# Designing a nanobody against a periplasmic fimbrial chaperone

The target is a periplasmic fimbrial chaperone protein from Enterobacterales, possibly a single domain of it.

Target sequence: MKGTPEDVAGNLRWVETGNKLKVENPTPFYMNLASVTVGGKPITGLEYIPPFADKTLNMPGGTRGDIEWSIITDFGGESHPFHYVLK

Starting nanobody, numbered sequentially like the target: QVKLEESGGGLVQAGRSLRLSCAASEHISSDTAMGWFRQAPGKERESVAVILESIDAISYADSVKGRFTISRDNAKKTLYLQMNSLKPEDTAVYYCAARDFEKGEGVSWGQGTQVTVSS

Predicted starting complex, target first:
Amino acid sequence: MKGTPEDVAGNLRWVETGNKLKVENPTPFYMNLASVTVGGKPITGLEYIPPFADKTLNMPGGTRGDIEWSIITDFGGESHPFHYVLK
Amino acid sequence: QVKLEESGGGLVQAGRSLRLSCAASEHISSDTAMGWFRQAPGKERESVAVILESIDAISYADSVKGRFTISRDNAKKTLYLQMNSLKPEDTAVYYCAARDFEKGEGVSWGQGTQVTVSS
């Protein structure tokens, strides 16, 4: 029933909005992003995402492709990667 | 947006219990996250308990784990927060919140209900 952030981090949602990438956290957990890449290119300026919240990240010009991300787990390490294909 | 109305707050002695209710104006899908947040004077609003039924996930703030329980009654369109073993530091305005990311809307907030825990 109850999980950890890692159990549900695959439920983060990603929305392209112009030159911005929005991440939405529909889960009950704070999500502390450890890494994000778009088409293999790293995104900087990562922050944690509270439950119910979203954050907007800048995509470098010309950046497109699949999104991979990981989070900092409750044990202080980096999670396995999760992925999403932008529509 | 769904309208949310909290009830059940009040003044209570430390160690006692309260149950907060949040009535929704319409049916809330299992894909809609719902939760309770609180704000004490001079502090930022913080998450207390959040439930997302579609993935069978519930989280609690560390300060309330083991004492508070969140639940939904979908037939009554009501979210509950059972608050046991209350402490003075639980004193805050408690807000019900819901967000359905499929609709693209922001968070729906109730007006809040005051909980005051005296020694």
């Amino acid at each position: 029933m109850k999980g950890t952030p890692e159990d549900v981090a695959g439920n983060l949602r990603w929305v392209e909005t112009g030159n911005k990438l929005k991440v939405e956290n529909p889960t009950p957990f704070y999500m502390n992003l450890a890494s994000v890449t778009v088409g293999g290119k790293p995104i900087t300026g990562l922050e944690y995402i509270p439950p119910f919240a979203d954050k907007t990240l800048n995509m470098p010009g010309g950046t497109r492709g699949d999104i991979e991300w990981s989070i900092i787990t409750d044990f202080g390490g980096e999670s396995h990667p999760f992925h999403y294909v932008l529509k | 947006q769904v309208k949310l109305e909290e009830s059940g707050g009040g003044l209570v002695q430390a160690g006692r219990s309260l149950r907060l209710s949040c009535a929704a104006s319409e049916h809330i899908s299992s894909d809609t996250a719902m939760g309770w947040f609180r704000q004490a004077p001079g502090k930022e609003r913080e998450s207390v308990a959040v439930i997302l039924e579609s993935i069978d996930a519930i989280s609690y703030a560390d300060s309330v784990k083991g004492r508070f329980t969140i639940s939904r009654d979908n037939a009554k369109k009501t979210l509950y927060l059972q608050m046991n073993s209350l402490k003075p530091e639980d004193t805050a305005v408690y807000y019900c919140a819901a967000r359905d990311f499929e609709k693209g809307e922001g968070v729906s907030w109730g007006q809040g209900t005051q909980v005051t825990v005296s020694s």

All structures and binding effects here are computed predictions, not laboratory measurements.

## Candidate 1

Problem: What does G35S, in the binder's CDR1, do to the starting design?

Solution: It is predicted to diminish binding. Gly35 only grazes the target's Phe52, and with serine no reliable pose emerges. There may be little room for a side chain here. The starting design remains the baseline.

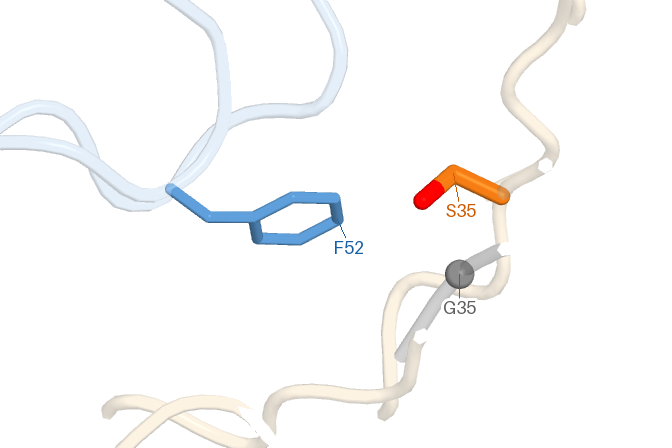
G35S beside the target's Phe52, with the old side chain in gray, the new one in orange and target residues in blue. Only one of the repeated predictions is pictured each time, with dashes for its possible hydrogen bonds; the text goes by what most predictions agree on, which may be fewer bonds.

## Candidate 2

Problem: How does L52F/I58L/S59D, in CDR2, compare with the baseline?

Solution: It ranks worse and is dropped. In the baseline, Leu52 rests on the target's Pro26 and Pro28, Ile58 on Met1, and Ser59 hydrogen-bonds to the Pro28 backbone. The variant cannot be placed confidently. Extra bulk at 52 or a charge at 59 might interfere, but neither is isolated.

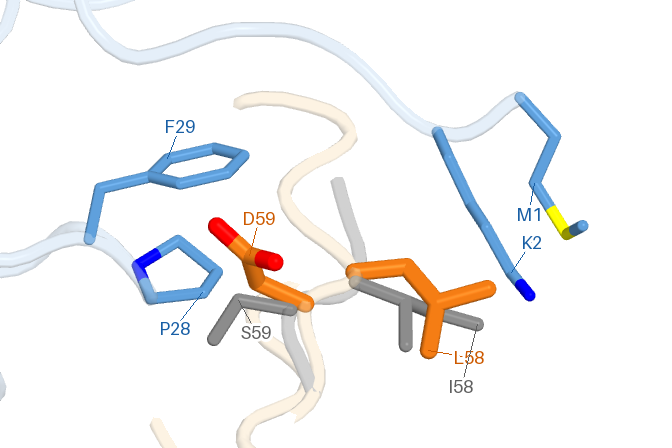
S59D and I58L laid onto the earlier pose, near target Met1, Lys2, Pro28 and Phe29.

## Candidate 3

Problem: What happens with A98D/F101S in CDR3?

Solution: Computed binding goes down, so the baseline stays. The binder's Phe101 covers target residues Glu24 to Pro26 and Phe52, while Ala98 brushes that same phenylalanine. Removing a broad ring and adding a charge near a nonpolar surface could each explain why no dependable pose remains.

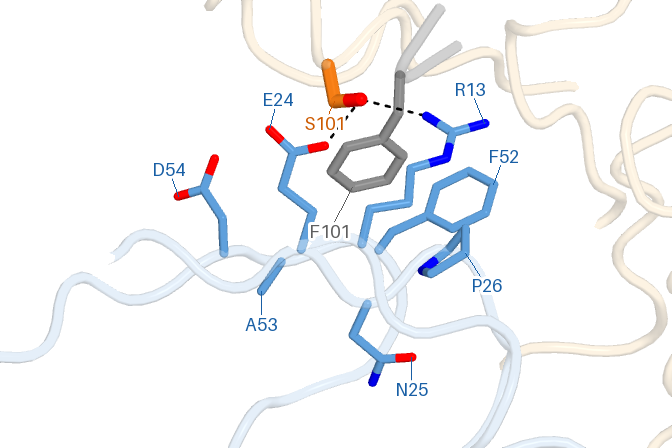
F101S with target Glu24, Asn25, Pro26 and Phe52.

## Candidate 4

Problem: Does M34L, in CDR1, change anything?

Solution: It is predicted to be neutral and is not kept. Methionine and leucine are similar in size and nonpolar character, and both make only marginal contact with the target's Phe52.

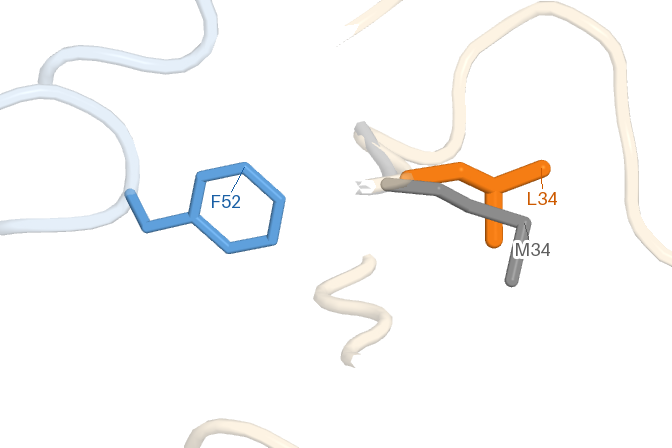
M34L near target Phe52.

## Candidate 5

Problem: How does V50S, in CDR2, fare?

Solution: It is predicted to boost binding and becomes the baseline. Like valine, serine lies against the target's Pro28 and Phe52. New hydrogen bonds join the binder's Ser47 backbone to target Tyr30, and its Asp56 backbone to that of target Lys2. The smaller side chain may let the surfaces settle closer.

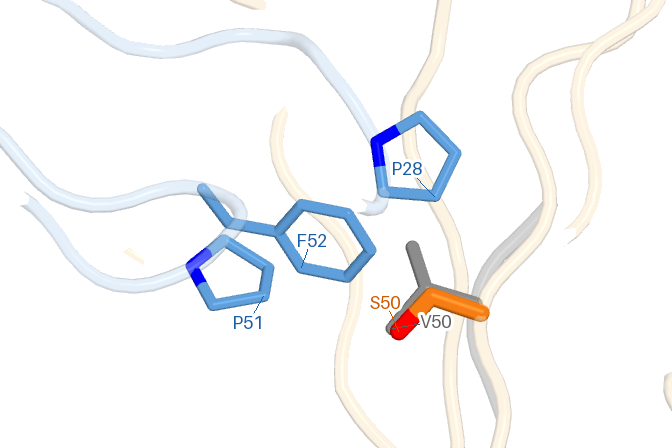
V50S with target Pro28, Pro51 and Phe52.

## Candidate 6

Problem: What is the effect of L52P in CDR2?

Solution: It is predicted to be strongly deleterious and is discarded. Leucine sits against the target's Pro26 and Pro28, whereas proline yields no trustworthy pose. Proline restricts the backbone and lacks an amide hydrogen, so it may distort CDR2.

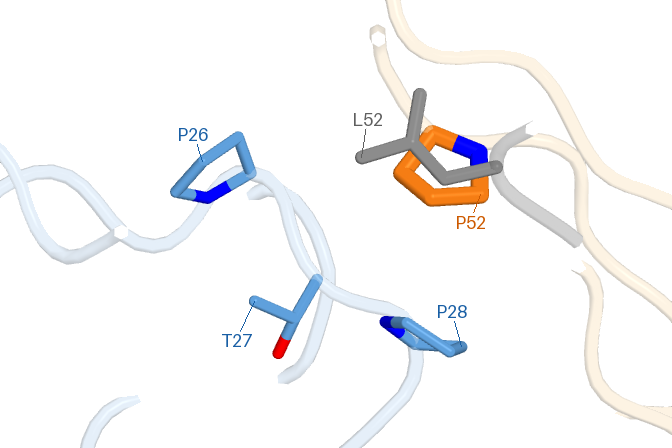
L52P with target Pro26, Thr27 and Pro28.

## Candidate 7

Problem: And what about L52S at the same position?

Solution: This is a better predicted binder and the new baseline. Serine keeps the target's Pro28 but gives up Pro26, which the binder's Ile55 now reaches. Ile51 and Ala57 gain contact with target Met1 and Lys2, respectively, while Asp56 loses a hydrogen bond to Met1 and Phe101 leaves Glu24. A small residue that leaves the backbone unstrained may help CDR2 fit.

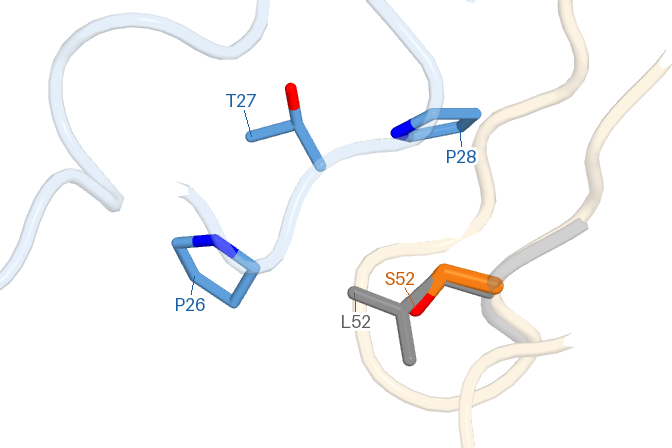
L52S with target Pro26, Thr27 and Pro28.

## Candidate 8

Problem: Where does M34L/R99I/E102H, spanning CDR1 and CDR3, rank?

Solution: It ranks far worse and is dropped. No convincing pose is found. In the baseline, Arg99 forms a salt bridge with the target's Asp54 and a hydrogen bond to the Phe52 backbone, while Glu102 pairs with target Arg13. M34L alone was neutral earlier, so the two CDR3 mutations, which remove charge partners, are the likelier causes.

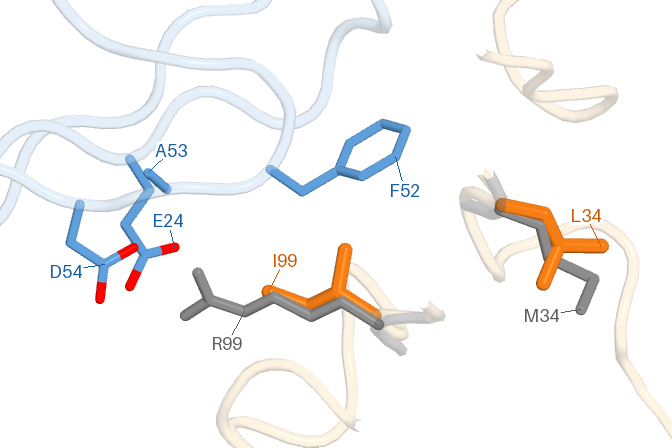
R99I and M34L laid onto the earlier pose, near target Phe52, Ala53 and Asp54.

## Candidate 9

Problem: What follows from I58L/S59I in CDR2?

Solution: The pair is predicted to diminish binding, leaving the baseline unchanged. Ile59 adds contact with the target's Val8 but has no hydroxyl to bond with the Pro28 backbone. Leu58 loses the backbone hydrogen bond to target Lys2. The pose shifts, with the binder's Tyr60 taking up Lys2 and Ser47 leaving Tyr30. The new packing apparently fails to compensate.

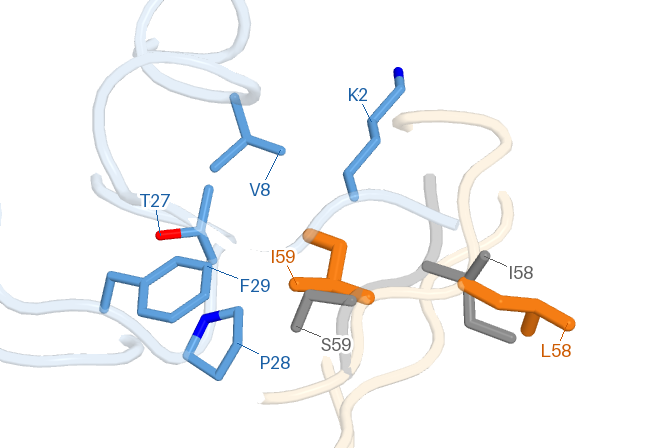
S59I and I58L, with the old binder laid onto the new pose, near target Lys2, Val8, Pro28 and Phe29.

## Candidate 10

Problem: How does the binder respond to S50A/D56R in CDR2?

Solution: Computed binding goes up, and both mutations enter the baseline. Ala50 keeps the target's Pro28 and Phe52, nonpolar neighbors that plausibly suit a methyl group. Arg56 retains the backbone hydrogen bond to target Lys2 but no longer leans on Met1, and Ser52 loosens from Pro28. These contacts do not explain the gain or show which mutation provides it.

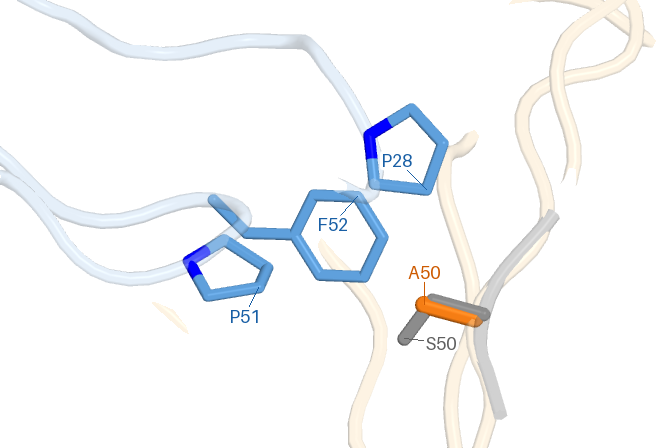
S50A with target Pro28, Pro51 and Phe52.

## Candidate 11

Problem: What does I55T/S59D/R99I, across CDR2 and CDR3, do?

Solution: It is a much poorer predicted binder and is set aside. The baseline's Ile55 nestles among target Val8, Asn11, Pro26 and Thr27, Ser59 bonds to Pro28, and Arg99 pairs with Asp54. With all three altered, the binder has no reliable placement, and the blame cannot be divided.

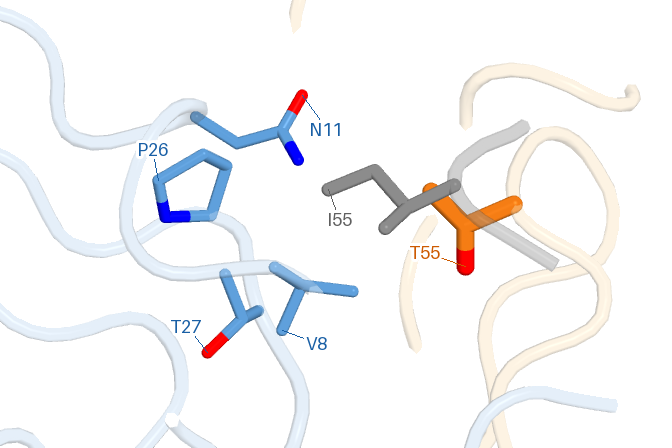
I55T laid onto the earlier pose, among target Val8, Asn11, Pro26 and Thr27.

## Candidate 12

Problem: How does I55L/R56M/A57M, a run of CDR2 mutations, perform?

Solution: Computed binding goes down sharply, and the baseline holds. Leu55 keeps only the target's Thr27, losing Val8, Asn11 and Pro26. Met56 lacks the backbone hydrogen bond to target Lys2, while Met57 stretches to Gly3, Val8 and Phe29. The long side chain at 57 may displace its neighbors, though it is not tested alone.

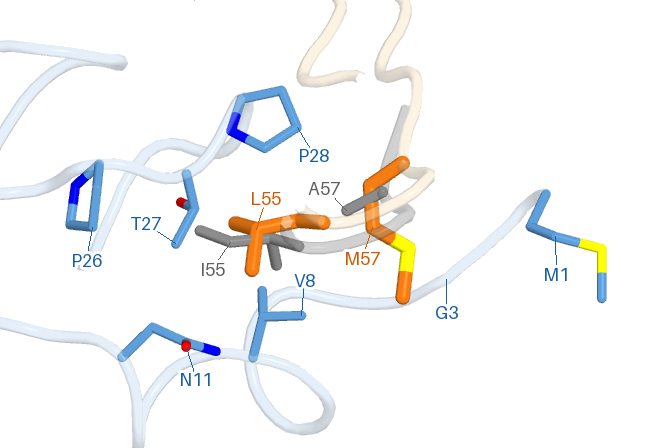
A57M and I55L with target Gly3, Val8, Asn11, Thr27 and Pro28.

## Candidate 13

Problem: What is the result of A50I in CDR2?

Solution: It ranks worse, so the baseline keeps alanine. Isoleucine adds the target's Pro51 to Pro28 and Phe52, and the binder's Phe37 and Ala97 gain contact with that phenylalanine. However, Ser47 loses target Pro51 and Tyr30, including its hydrogen bond. As with valine, bulk here seems to cost the Tyr30 bond.

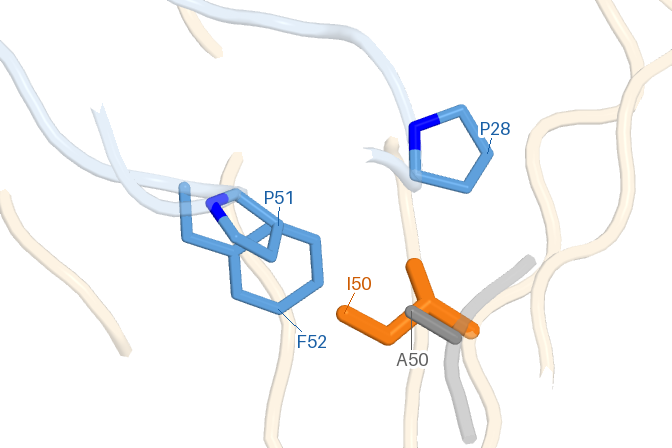
A50I with target Pro28, Pro51 and Phe52.

## Candidate 14

Problem: What happens with S52G/F101P, in CDR2 and CDR3?

Solution: The pair is predicted to be highly deleterious and is not kept. The baseline's Ser52 only skims the target, but Phe101 lies across target Asn25, Pro26 and Phe52. The variant has no credible pose. Losing the ring is a plausible cause, although glycine and proline could also reshape their loops.

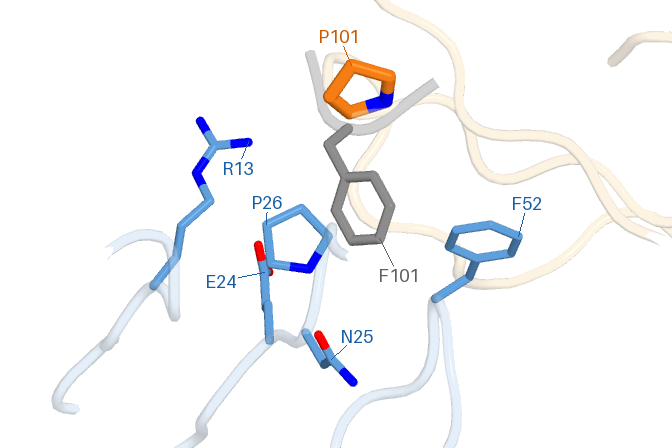
F101P laid onto the earlier pose, near target Asn25, Pro26 and Phe52.

## Candidate 15

Problem: How does S29D/A33L/A50I, in CDR1 and CDR2, compare?

Solution: It is predicted to be beneficial, and all three mutations are carried forward. Where Ala33 met only the target's Phe52, Leu33 also reaches Pro26, Thr27, Pro28 and Pro51. Ile50 again gains Pro51 as Ser47 loses Tyr30, and binder position 29 has no steady contact before or after. Since A50I alone ranked worse, leucine filling this nonpolar patch, perhaps together with Ile50, is the likeliest explanation, though S29D may contribute.

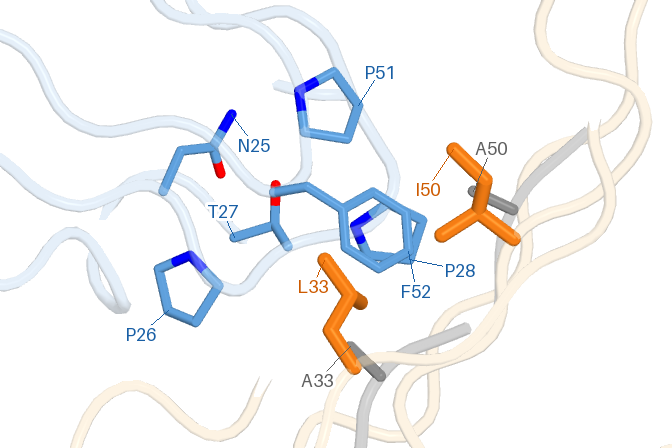
A33L and A50I with target Pro26, Thr27, Pro28, Pro51 and Phe52.

## Candidate 16

Problem: What comes of I50P/S52T/A97P, in CDR2 and CDR3?

Solution: It is predicted to diminish binding greatly and is discarded. The baseline's Ile50, Ser52 and Ala97 collectively cover the target's Pro28, Pro51 and Phe52, but the variant cannot be positioned with confidence. Two prolines at the loop bases may disturb the supporting strands. Threonine's own effect is unknown.

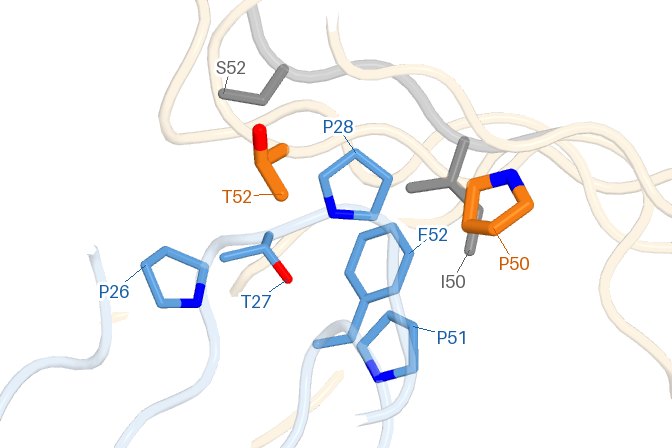
I50P and S52T laid onto the earlier pose, near target Pro28, Pro51 and Phe52.

## Candidate 17

Problem: How does L33N/E53Q/G104D, with one mutation in each CDR, fare?

Solution: It is a far poorer predicted binder, and the baseline stands. Asn33 hydrogen-bonds to the target's Pro26 backbone but keeps only Phe52 of leucine's packing partners. Gln53 and Asp104, at positions previously without steady contacts, just graze target Met1 and Lys22. The binder's Ser47 and Ser52 also gain hydrogen bonds, yet these seemingly cannot replace the lost nonpolar packing.

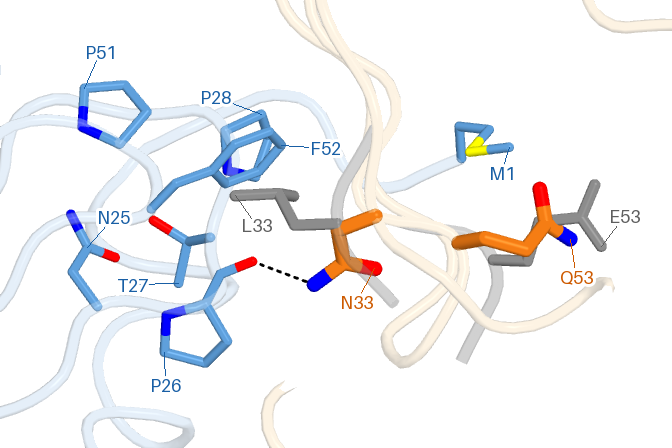
L33N and E53Q with target Met1, Pro26, Pro28 and Phe52.

## Candidate 18

Problem: What is the effect of L33P/G35S/S59I, in CDR1 and CDR2?

Solution: It ranks much worse and is dropped. No dependable pose survives. The mutations remove Leu33, with its broad contact around the target's Pro28 and Phe52, and the Ser59 hydroxyl that bonds to Pro28. They also include G35S, unfavorable on its own earlier, so all three are suspects.

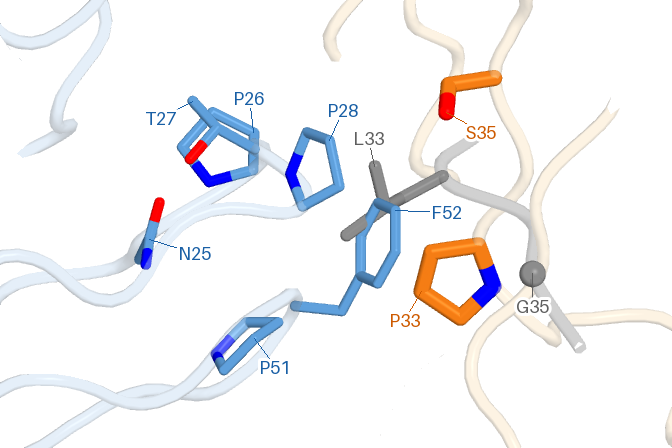
L33P and G35S with target Pro26, Pro28, Pro51 and Phe52.

## What the predictions favor

The best design is candidate 15. It carries S29D/A33L/V50I/L52S/D56R relative to the start, ranks far better, and has a confidently predicted interface.

Final sequence: QVKLEESGGGLVQAGRSLRLSCAASEHIDSDTLMGWFRQAPGKERESVAIISESIRAISYADSVKGRFTISRDNAKKTLYLQMNSLKPEDTAVYYCAARDFEKGEGVSWGQGTQVTVSS

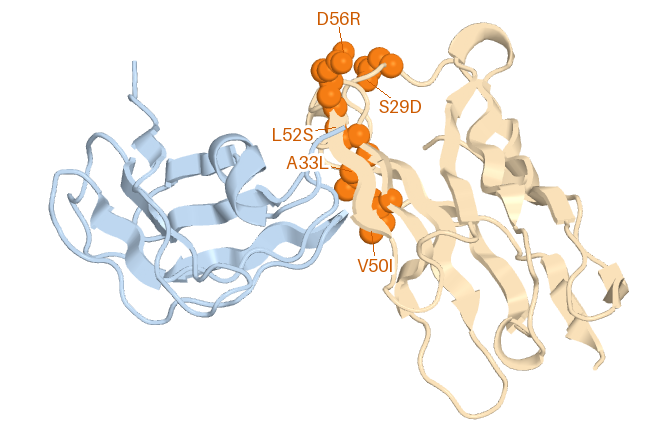
The final complex, with the target in pale blue, the binder in pale orange and side chains that differ from the start as orange spheres.

The predictions favor nonpolar cover for the target's Pro26, Pro28, Pro51 and Phe52. The binder's Leu33, Ile50 and aromatic Phe101 provide most of it, with Phe37, Ala97 and Val107 also surrounding the phenylalanine. Position 50 depends on context: serine or alanine ranks better beside Ala33, and isoleucine is favored only in the company of Leu33 and Asp29.

In CDR2, the best design has a small serine at 52, Ile55 against the target's Val8 and Asn11, a compact Ala57, and backbone hydrogen bonds from 56 and 58 to target Lys2. Ser59 supplies a hydroxyl for the Pro28 backbone. In CDR3, positive Arg99 meets target Asp54 and negative Glu102 meets Arg13. Many of these residues were changed only in combinations, so their individual importance is inferred.

The predictions disfavor serine in place of the binder's Gly35 and proline at 52, and every combination introducing a proline also ranks far worse. So does the candidate that trades Leu33's packing for hydrogen bonds, while those that remove Phe101, Ser59 or a salt bridge all fall below their baselines.